A binder for the phage head-tail adapter protein from Bacillota faced a mixed chemical surface. At the site considered here, acidic side chains lay among aliphatic and aromatic ones, spread over strands, loops and a little helix. The problem was to cover the nonpolar groups while giving the neighbouring charges and backbone suitable partners in place of water.

Target sequence: MIGDYGLTLISTDVTYDDIGNPVETPKEIDIFCDMKSIGRTEFYNAAANGLKPECILIVHPYEYNNETYIKFSEDAAPKKKYKVIKTYKKNFEELELTCEKVAGNG

Starting nanobody sequence: QVQLVESGGGLVQAGDSLRLSCAASGRIDSNSALGWFRQAPGKERERVASIRLSSGRTDYADSVKGRFTISRDNAKRTLYLQMNTLKPEDTAVYYCAAIVSDAGRYWGQGTQVTVSS

The two are predicted to dock like this:
Amino acid sequence: MIGDYGLTLISTDVTYDDIGNPVETPKEIDIFCDMKSIGRTEFYNAAANGLKPECILIVHPYEYNNETYIKFSEDAAPKKKYKVIKTYKKNFEELELTCEKVAGNG
Amino acid sequence: QVQLVESGGGLVQAGDSLRLSCAASGRIDSNSALGWFRQAPGKERERVASIRLSSGRTDYADSVKGRFTISRDNAKRTLYLQMNTLKPEDTAVYYCAAIVSDAGRYWGQGTQVTVSS
Repeated sequence: MIGDYGLTLISTDVTYDDIGNPVETPKEIDIFCDMKSIGRTEFYNAAANGLKPECILIVHPYEYNNETYIKFSEDAAPKKKYKVIKTYKKNFEELELTCEKVAGNG
Repeated sequence: QVQLVESGGGLVQAGDSLRLSCAASGRIDSNSALGWFRQAPGKERERVASIRLSSGRTDYADSVKGRFTISRDNAKRTLYLQMNTLKPEDTAVYYCAAIVSDAGRYWGQGTQVTVSS
């Protein structure tokens, strides 16, 4: 069951100017999600591979189109970007997104 | 700031229909998500239906598919939930919710729906 938290999916919209040059702009789309804590074993395994996961967000598989970056609804403004470092389809209704902070988030 | 105010709840009999409304004030942009959630006594709050404003794409919990319809009147800034063929298990407080990029998550105060057999 997808919960009552939210996330912003961040992708790139590509358009073309009057002479045909590609123009890339950020595209942000909000969806609802659930959140679960990252487990101790999962945290240590990720850390051994140089990763620093912060949280696991749960969405419907059809809501996610391989966006690399997200923002989380519960973070204070201005919201920081997270990178989706792992996905895991737990079942037909739940896709887990393991997220870490983007370097340079201050 | 975003404020959400639900209305249209009440006591009905099984098989009846009911339409919930959620009036939104403040900025809801074209990338926002809007949804209806419900919480029955002693249960966790669950998503009933949601809509992405960017595409109009809707999503429903399995328990309400085919019976409930979420919709949005952009001119009136109002989100609706049409509930048909109501069942006693639909009894809950219904909440309107919004996800607004860079602002966060917003909730209404809720409206009670009670379905008697």

All the structures and binding effects described here were computed rather than measured. Residues are numbered sequentially along each chain, not by an antibody scheme.

In the starting model, the binder's CDR1 loop ran alongside target Glu28 to Phe32, CDR2 reached target His60 and Tyr62, and CDR3 extended to target Asp4, Lys71 and Glu74. The binder's framework contributed Phe37, Arg45 and Trp107 around target Asp4. Each step mutated the best binder so far, called the incumbent, and was judged against it.

In the first step, upon mutation of Arg57 to Trp in CDR2 and Arg105 to Tyr in CDR3, the complex was predicted to form less readily. Trp57 kept the contact with target Tyr62 and added Glu63. Tyr105 lay against a broader patch, including target Gly6 and Phe32, but surrendered arginine's salt bridges to target Asp4 and Glu74 and its hydrogen bond to the Asp4 backbone. The added packing may not have repaid those losses.

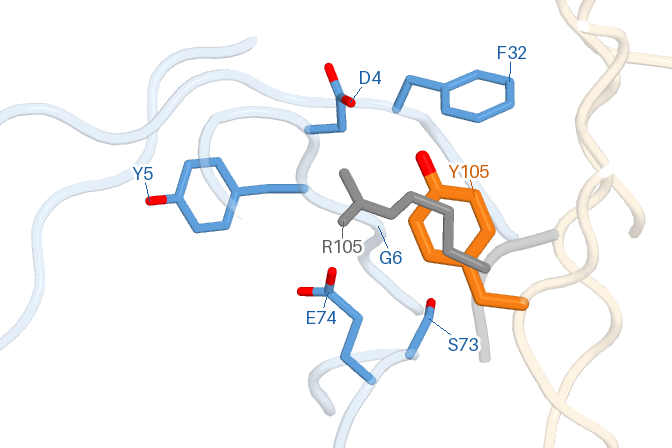
Binder Arg105 to Tyr beside target Asp4, Phe32 and Glu74, with the old side chain gray, the new one orange and target residues blue. In every panel, a dashed line is a polar contact in that particular model; the description keeps to bonds found in a majority of the models.

The variant with Ala33 to Trp in CDR1 and Asp102 to Gln in CDR3 was predicted to bind far less tightly than the incumbent. No reliable pose emerged. Ala33 had nestled against target Asp30, Ile31 and Phe32, where an indole might not fit, and neutral glutamine could not reproduce Asp102's salt bridge to target Lys71.

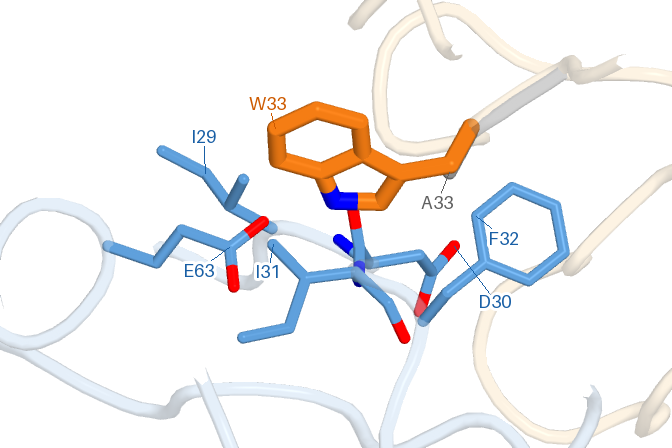
Binder Ala33 to Trp, overlaid on the earlier pose, near target Asp30, Ile31 and Phe32.

A binder with Arg52 to Leu and Ser54 to Asn, both in CDR2, was predicted to be comparable to the incumbent, which stayed. Arg52 had contacted target Ile29 and hydrogen-bonded to the Glu63 backbone, whereas leucine met target Ile31. Asn54 rested on target Ile29, which serine had only grazed, so gains and losses possibly cancelled.

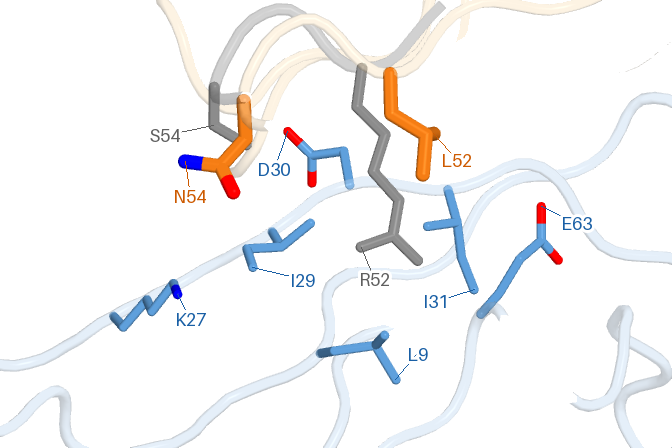
Binder Arg52 to Leu and Ser54 to Asn near target Ile29, Ile31 and Glu63.

With Asn31 to Leu in CDR1 and Asp102 to Glu, the target was expected to be held far more weakly. The model could not place this variant with confidence. Leucine lacked the amide with which Asn31 had bonded to the backbone of target Glu28, while glutamate lengthened an acidic side chain already close to that acidic residue. Either could have mattered.

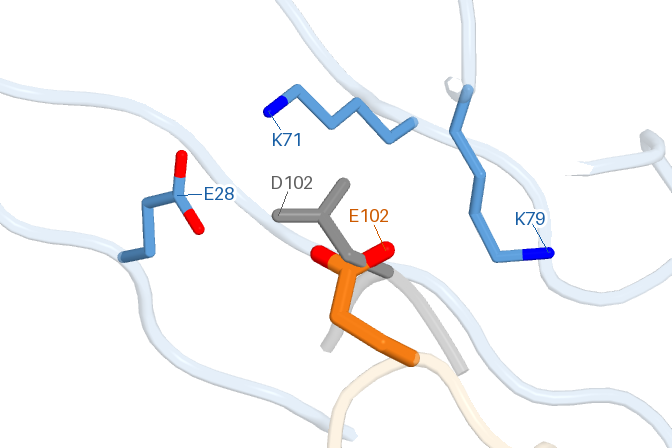
Binder Asp102 to Glu near target Glu28, Lys71 and Lys79.

Upon mutation of Asn31 to Asp and Ala33 to Leu, the complex was predicted to form far less readily, and its geometry was uncertain. Aspartate replaced a hydrogen-bond donor with a negative charge near target Glu28 and Asp30. Leucine may also have crowded the stretch where binder Asn31 and target Asp30 had paired their backbones.

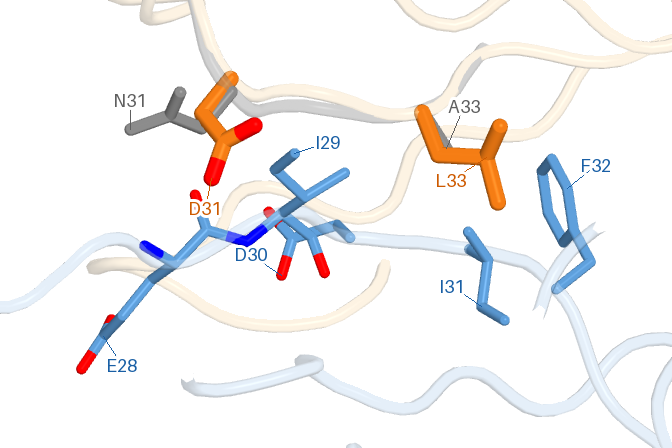
Binder Asn31 to Asp and Ala33 to Leu, overlaid on the earlier pose, along target Glu28 to Phe32.

The variant carrying Asn31 to Tyr and Ser32 to His, both in CDR1, was computed to bind far less tightly. It had no dependable pose. Ser32 had only brushed target Asp30, but a faint contact need not mean room for a ring, and tyrosine removed the amide that had bonded to target Glu28.

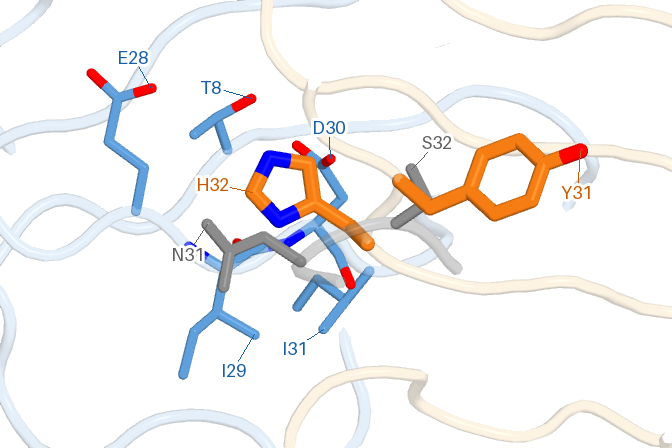
Binder Asn31 to Tyr and Ser32 to His, overlaid on the earlier pose, near target Glu28 and Asp30.

Ile99 to Met with Arg105 to Asp, both in CDR3, gave a far weaker predicted binder whose placement was unresolved. Branched Ile99 had sat against target Gly6, Asp30 and Phe32, a fit the longer methionine might not have matched. Aspartate reversed the charge that had paired with target Asp4 and Glu74.

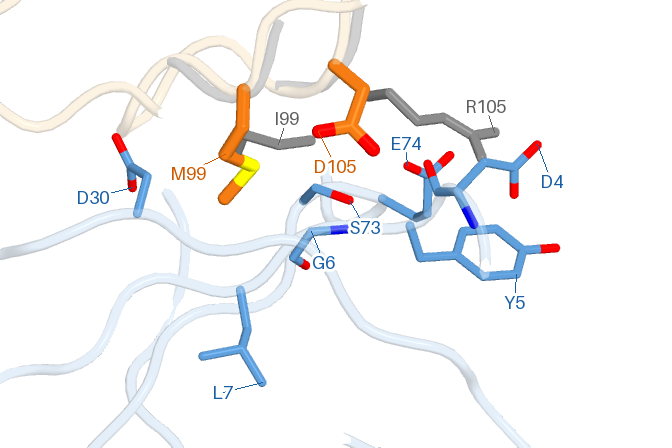
Binder Ile99 to Met and Arg105 to Asp, overlaid on the earlier pose, near target Asp4, Gly6 and Glu74.

Had Ser32 to Lys and the CDR3 mutation Ala97 to Phe been adopted, the predicted hold on the target would have been far weaker. No trustworthy structure was obtained. Ala97 already touched target Phe32 with just a methyl group, so a phenyl ring may have overfilled the space. Any attraction between Lys32 and target Asp30 did not rescue the pair.

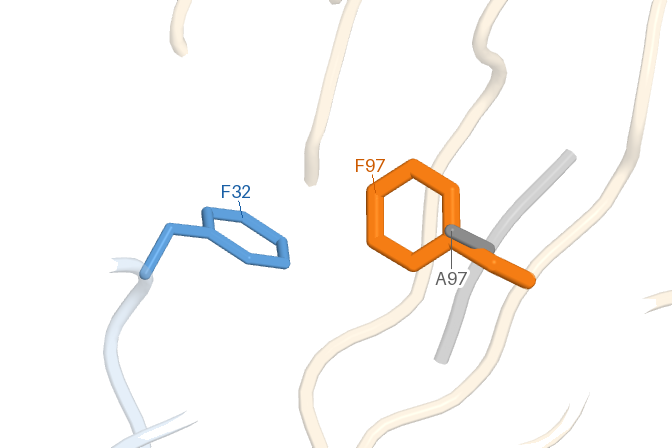
Binder Ala97 to Phe beside target Phe32.

Upon mutation of Arg57 to Trp and Asp102 to Tyr, the modelled complex formed less readily. Trp57 lay against target Tyr62, as arginine had. Tyr102 lost the salt bridge to target Lys71 and found no lasting partner, and binder Ser101 lost its hydrogen bond to target Glu28. Removing the repulsion between Asp102 and Glu28 apparently did not compensate.

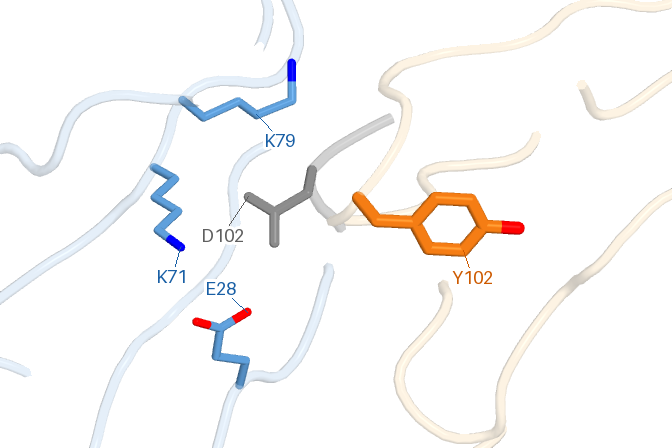
Binder Asp102 to Tyr near target Glu28, Lys71 and Lys79.

The variant with Ser50 to Met in CDR2 and Asp102 to Ser was predicted to bind far less tightly, with no convincing pose. Ser50 was another small residue against target Phe32, so methionine may have been too large. Serine at 102 also forfeited the charge pairing with target Lys71.

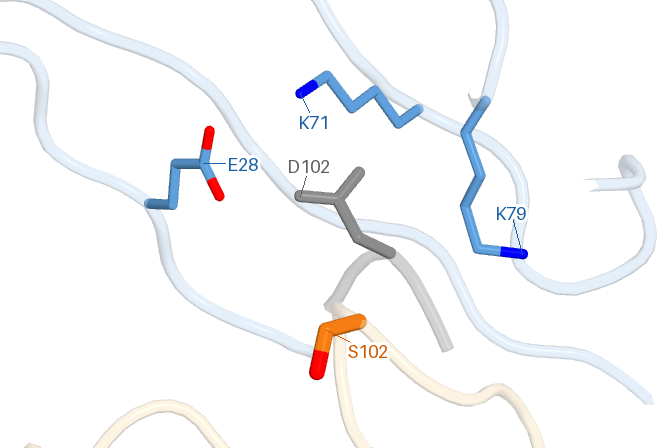
Binder Asp102 to Ser near target Glu28, Lys71 and Lys79.

A binder with Ser101 to Thr and Arg105 to Asp, both in CDR3, was computed to be weaker than the incumbent. Thr101 kept its backbone hydrogen bond to target Asp30 and moved the side-chain bond from target Glu28 to Asp30. Asp105 lost arginine's salt bridges and put a carboxylate beside target Glu74, which seemed the likelier cost, though it was not isolated.

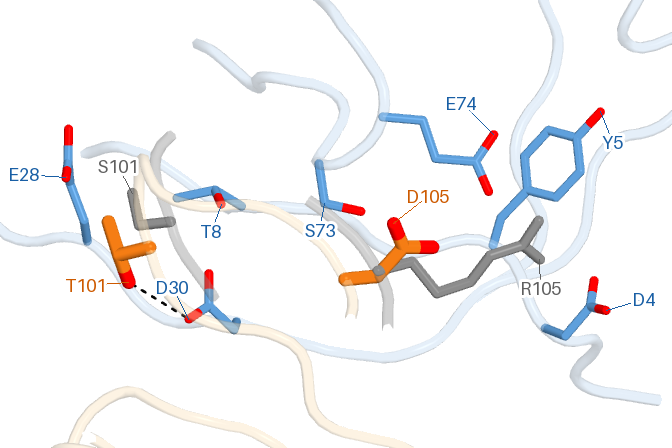
Binder Ser101 to Thr and Arg105 to Asp near target Asp4, Glu28, Asp30 and Glu74.

With Asn31 to Tyr and the CDR3 mutation Ala103 to Ile, the target was expected to be held far more weakly. The new contacts could not be established. Ala103 had scarcely reached target Lys79, which offered little explanation. Loss of the Asn31 amide was again a plausible cause, although bulk at 103 could not be excluded.

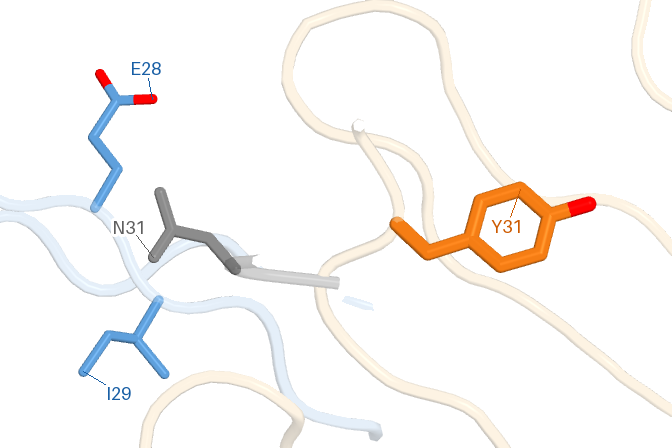
Binder Asn31 to Tyr, overlaid on the earlier pose, near target Glu28 and Ile29.

Upon mutation of Arg52 to Trp and Asp102 to Pro, the complex was predicted to form far less readily and had no well-defined arrangement. A rigid indole may have fitted poorly where arginine had met target Ile29 and Glu63. Proline removed the partner of target Lys71 and could have distorted CDR3.

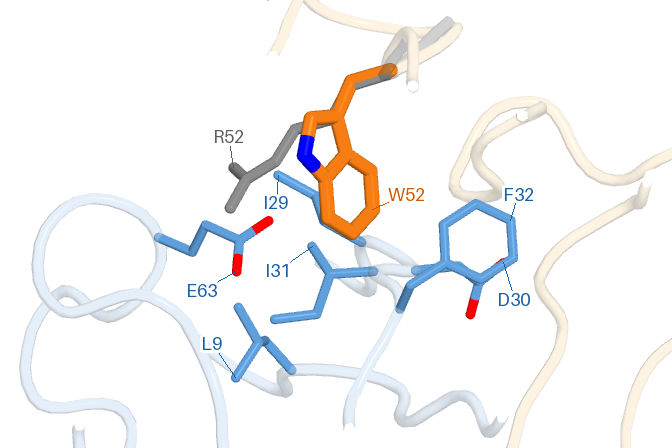
Binder Arg52 to Trp, overlaid on the earlier pose, near target Ile29, Ile31 and Glu63.

The variant with Arg52 to Leu and Arg57 to Tyr was predicted to bind more tightly, and became the incumbent. Leu52 again exchanged arginine's contacts for aliphatic packing on target Ile31, while Tyr57 set an aromatic ring against target Tyr62. An unfavorable approach of binder Asp62 to target Glu93 also disappeared. Since Leu52 had brought no gain alongside Asn54, Tyr57 seemed the likelier contributor. An aromatic ring there was no guarantee, however, as both Trp57 variants had fared worse with their accompanying mutations.

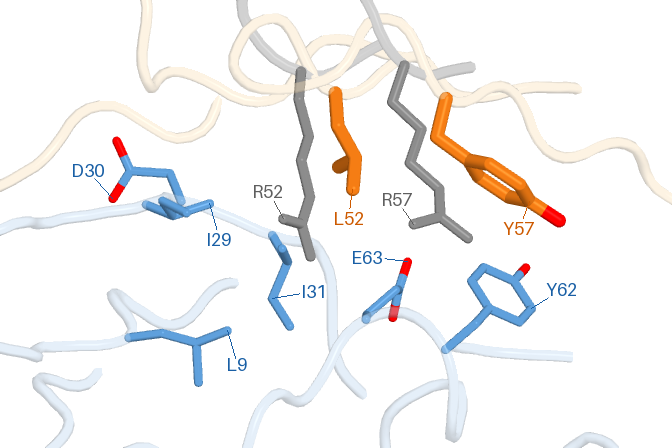
Binder Arg52 to Leu and Arg57 to Tyr near target Ile31, Tyr62 and Glu63.

Ala33 to Leu with Asp102 to Glu gave a far weaker predicted binder than this new incumbent, and no credible pose. Crowding against target Asp30, Ile31 and Phe32 was again plausible. Glutamate kept the charge facing target Lys71 but perhaps not the geometry.

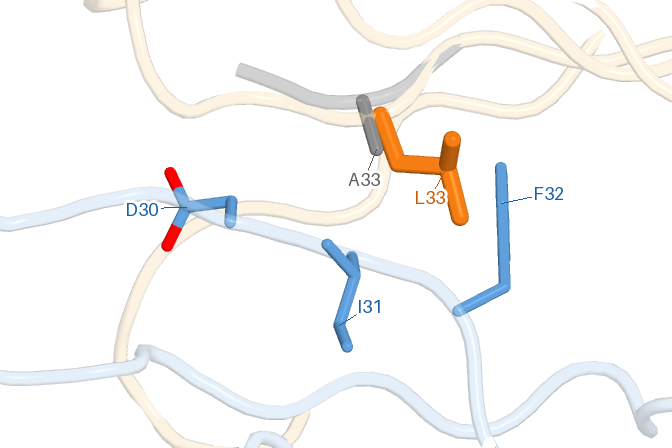
Binder Ala33 to Leu, overlaid on the earlier pose, near target Asp30, Ile31 and Phe32.

With Asp29 to Thr in CDR1 and Ile99 to Val, the target was expected to be held about equally tightly, and the pair was not adopted. Thr29 removed a like charge near target Asp30 but made no persistent contact. Val99 kept isoleucine's partners and added target Ile31, while binder Ala103 gained contacts with target Leu7, Thr8 and Phe72. These gains may have been offset because binder Arg45, Ser101 and Ala33 lost their respective interactions with target Asp4, Glu28 and Asp30.

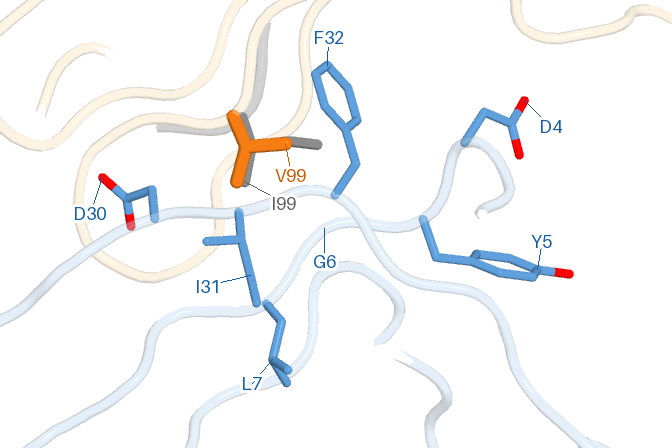
Binder Ile99 to Val near target Gly6, Asp30, Ile31 and Phe32.

Upon mutation of Ile99 to Val and Gly104 to Asn, both in CDR3, the complex was predicted to form more readily, and both were carried forward. Gly104 had only skimmed target Ser73 and Lys79, whereas asparagine's amide hydrogen-bonded to Lys79. Val99 again reached target Ile31, and binder Asn31, Asp102 and Ala103 gained packing on target Ile29, Lys71 and Leu7, respectively. The losses at binder Ala33 and Ser101 recurred, but the Arg45 salt bridge survived. Comparison with the preceding step pointed toward Asn104 without isolating it.

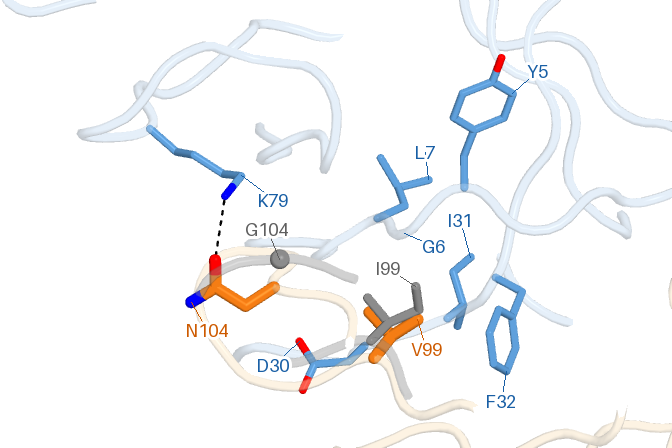
Binder Ile99 to Val and Gly104 to Asn near target Ile31, Phe32 and Lys79.

The variant with Ala33 to Arg and Ala103 to Thr was computed to bind far less tightly and could not be reliably positioned. Ala33 had rested on target Ile31 and Phe32. Ala103 by now lay among target Leu7, Lys71, Phe72 and Ser73, its backbone bonded to target Thr8. Either site may have lacked room for a larger, polar side chain.

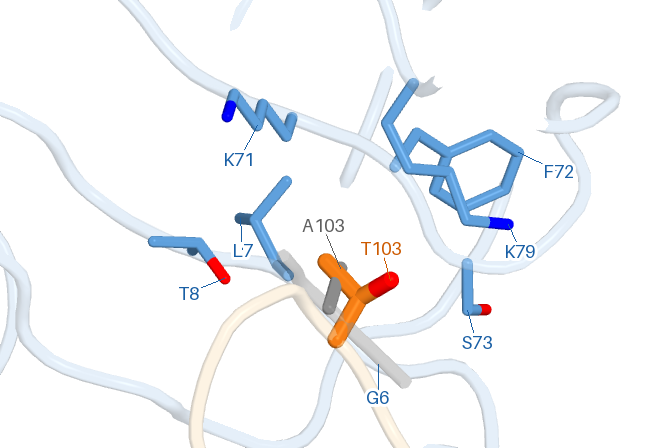
Binder Ala103 to Thr near target Leu7, Thr8, Lys71 and Phe72.

A binder with Tyr57 to Arg and Asn104 to Gly, both reversions, was predicted to be far weaker than the incumbent. Arg57 still touched target Tyr62, but Gly104 could not keep the hydrogen bond to target Lys79. Packing on target Ile29, Ile31 and Lys71 also diminished, although binder Ser101 regained its bond to target Glu28. Tyr57 and Asn104 thus mattered as a pair, with their separate shares unknown.

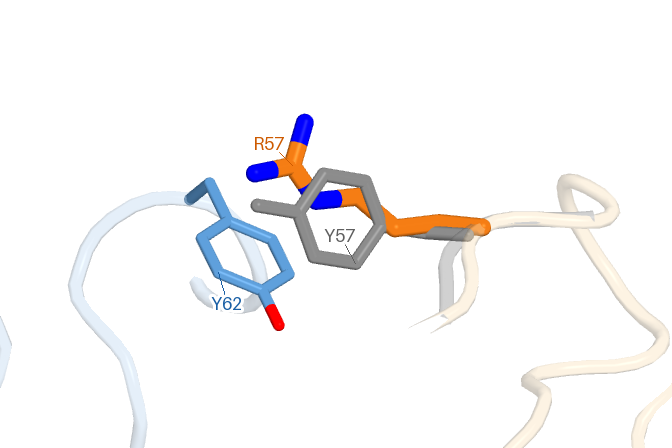
Binder Tyr57 to Arg beside target Tyr62.

The best design overall carried Arg52 to Leu, Arg57 to Tyr, Ile99 to Val and Gly104 to Asn. It was predicted to bind far better than the starting nanobody, with a confidently modelled interface.

Final sequence: QVQLVESGGGLVQAGDSLRLSCAASGRIDSNSALGWFRQAPGKERERVASILLSSGYTDYADSVKGRFTISRDNAKRTLYLQMNTLKPEDTAVYYCAAVVSDANRYWGQGTQVTVSS

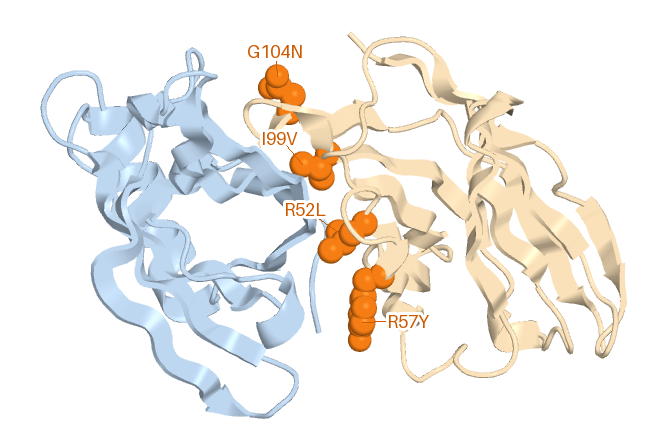
The whole final complex, with the target pale blue, the binder pale orange and side chains that differ from the start as orange spheres.

The predictions favored a compact centre, with binder Ala33, Ser50, Ala97 and Val99 joining framework Phe37 around target Phe32. Beside it they favored aliphatic Leu52 on target Ile31 together with aromatic Tyr57 on target Tyr62. The preferred polar groups had specific partners: binder Asn31 with the backbone of target Glu28, Asp102 with target Lys71, Asn104 with target Lys79, and Arg105 with target Asp4 and Glu74.

They disfavored variants that enlarged binder positions 32, 33, 50, 97 or 103, replaced Asn31 or Asp102, or removed the positive charge at 105. Because mutations came in pairs, these assignments to single positions remained inferences. Overall, the models preferred small side chains where the fit was already close, with hydrogen bonds and complementary charges around them.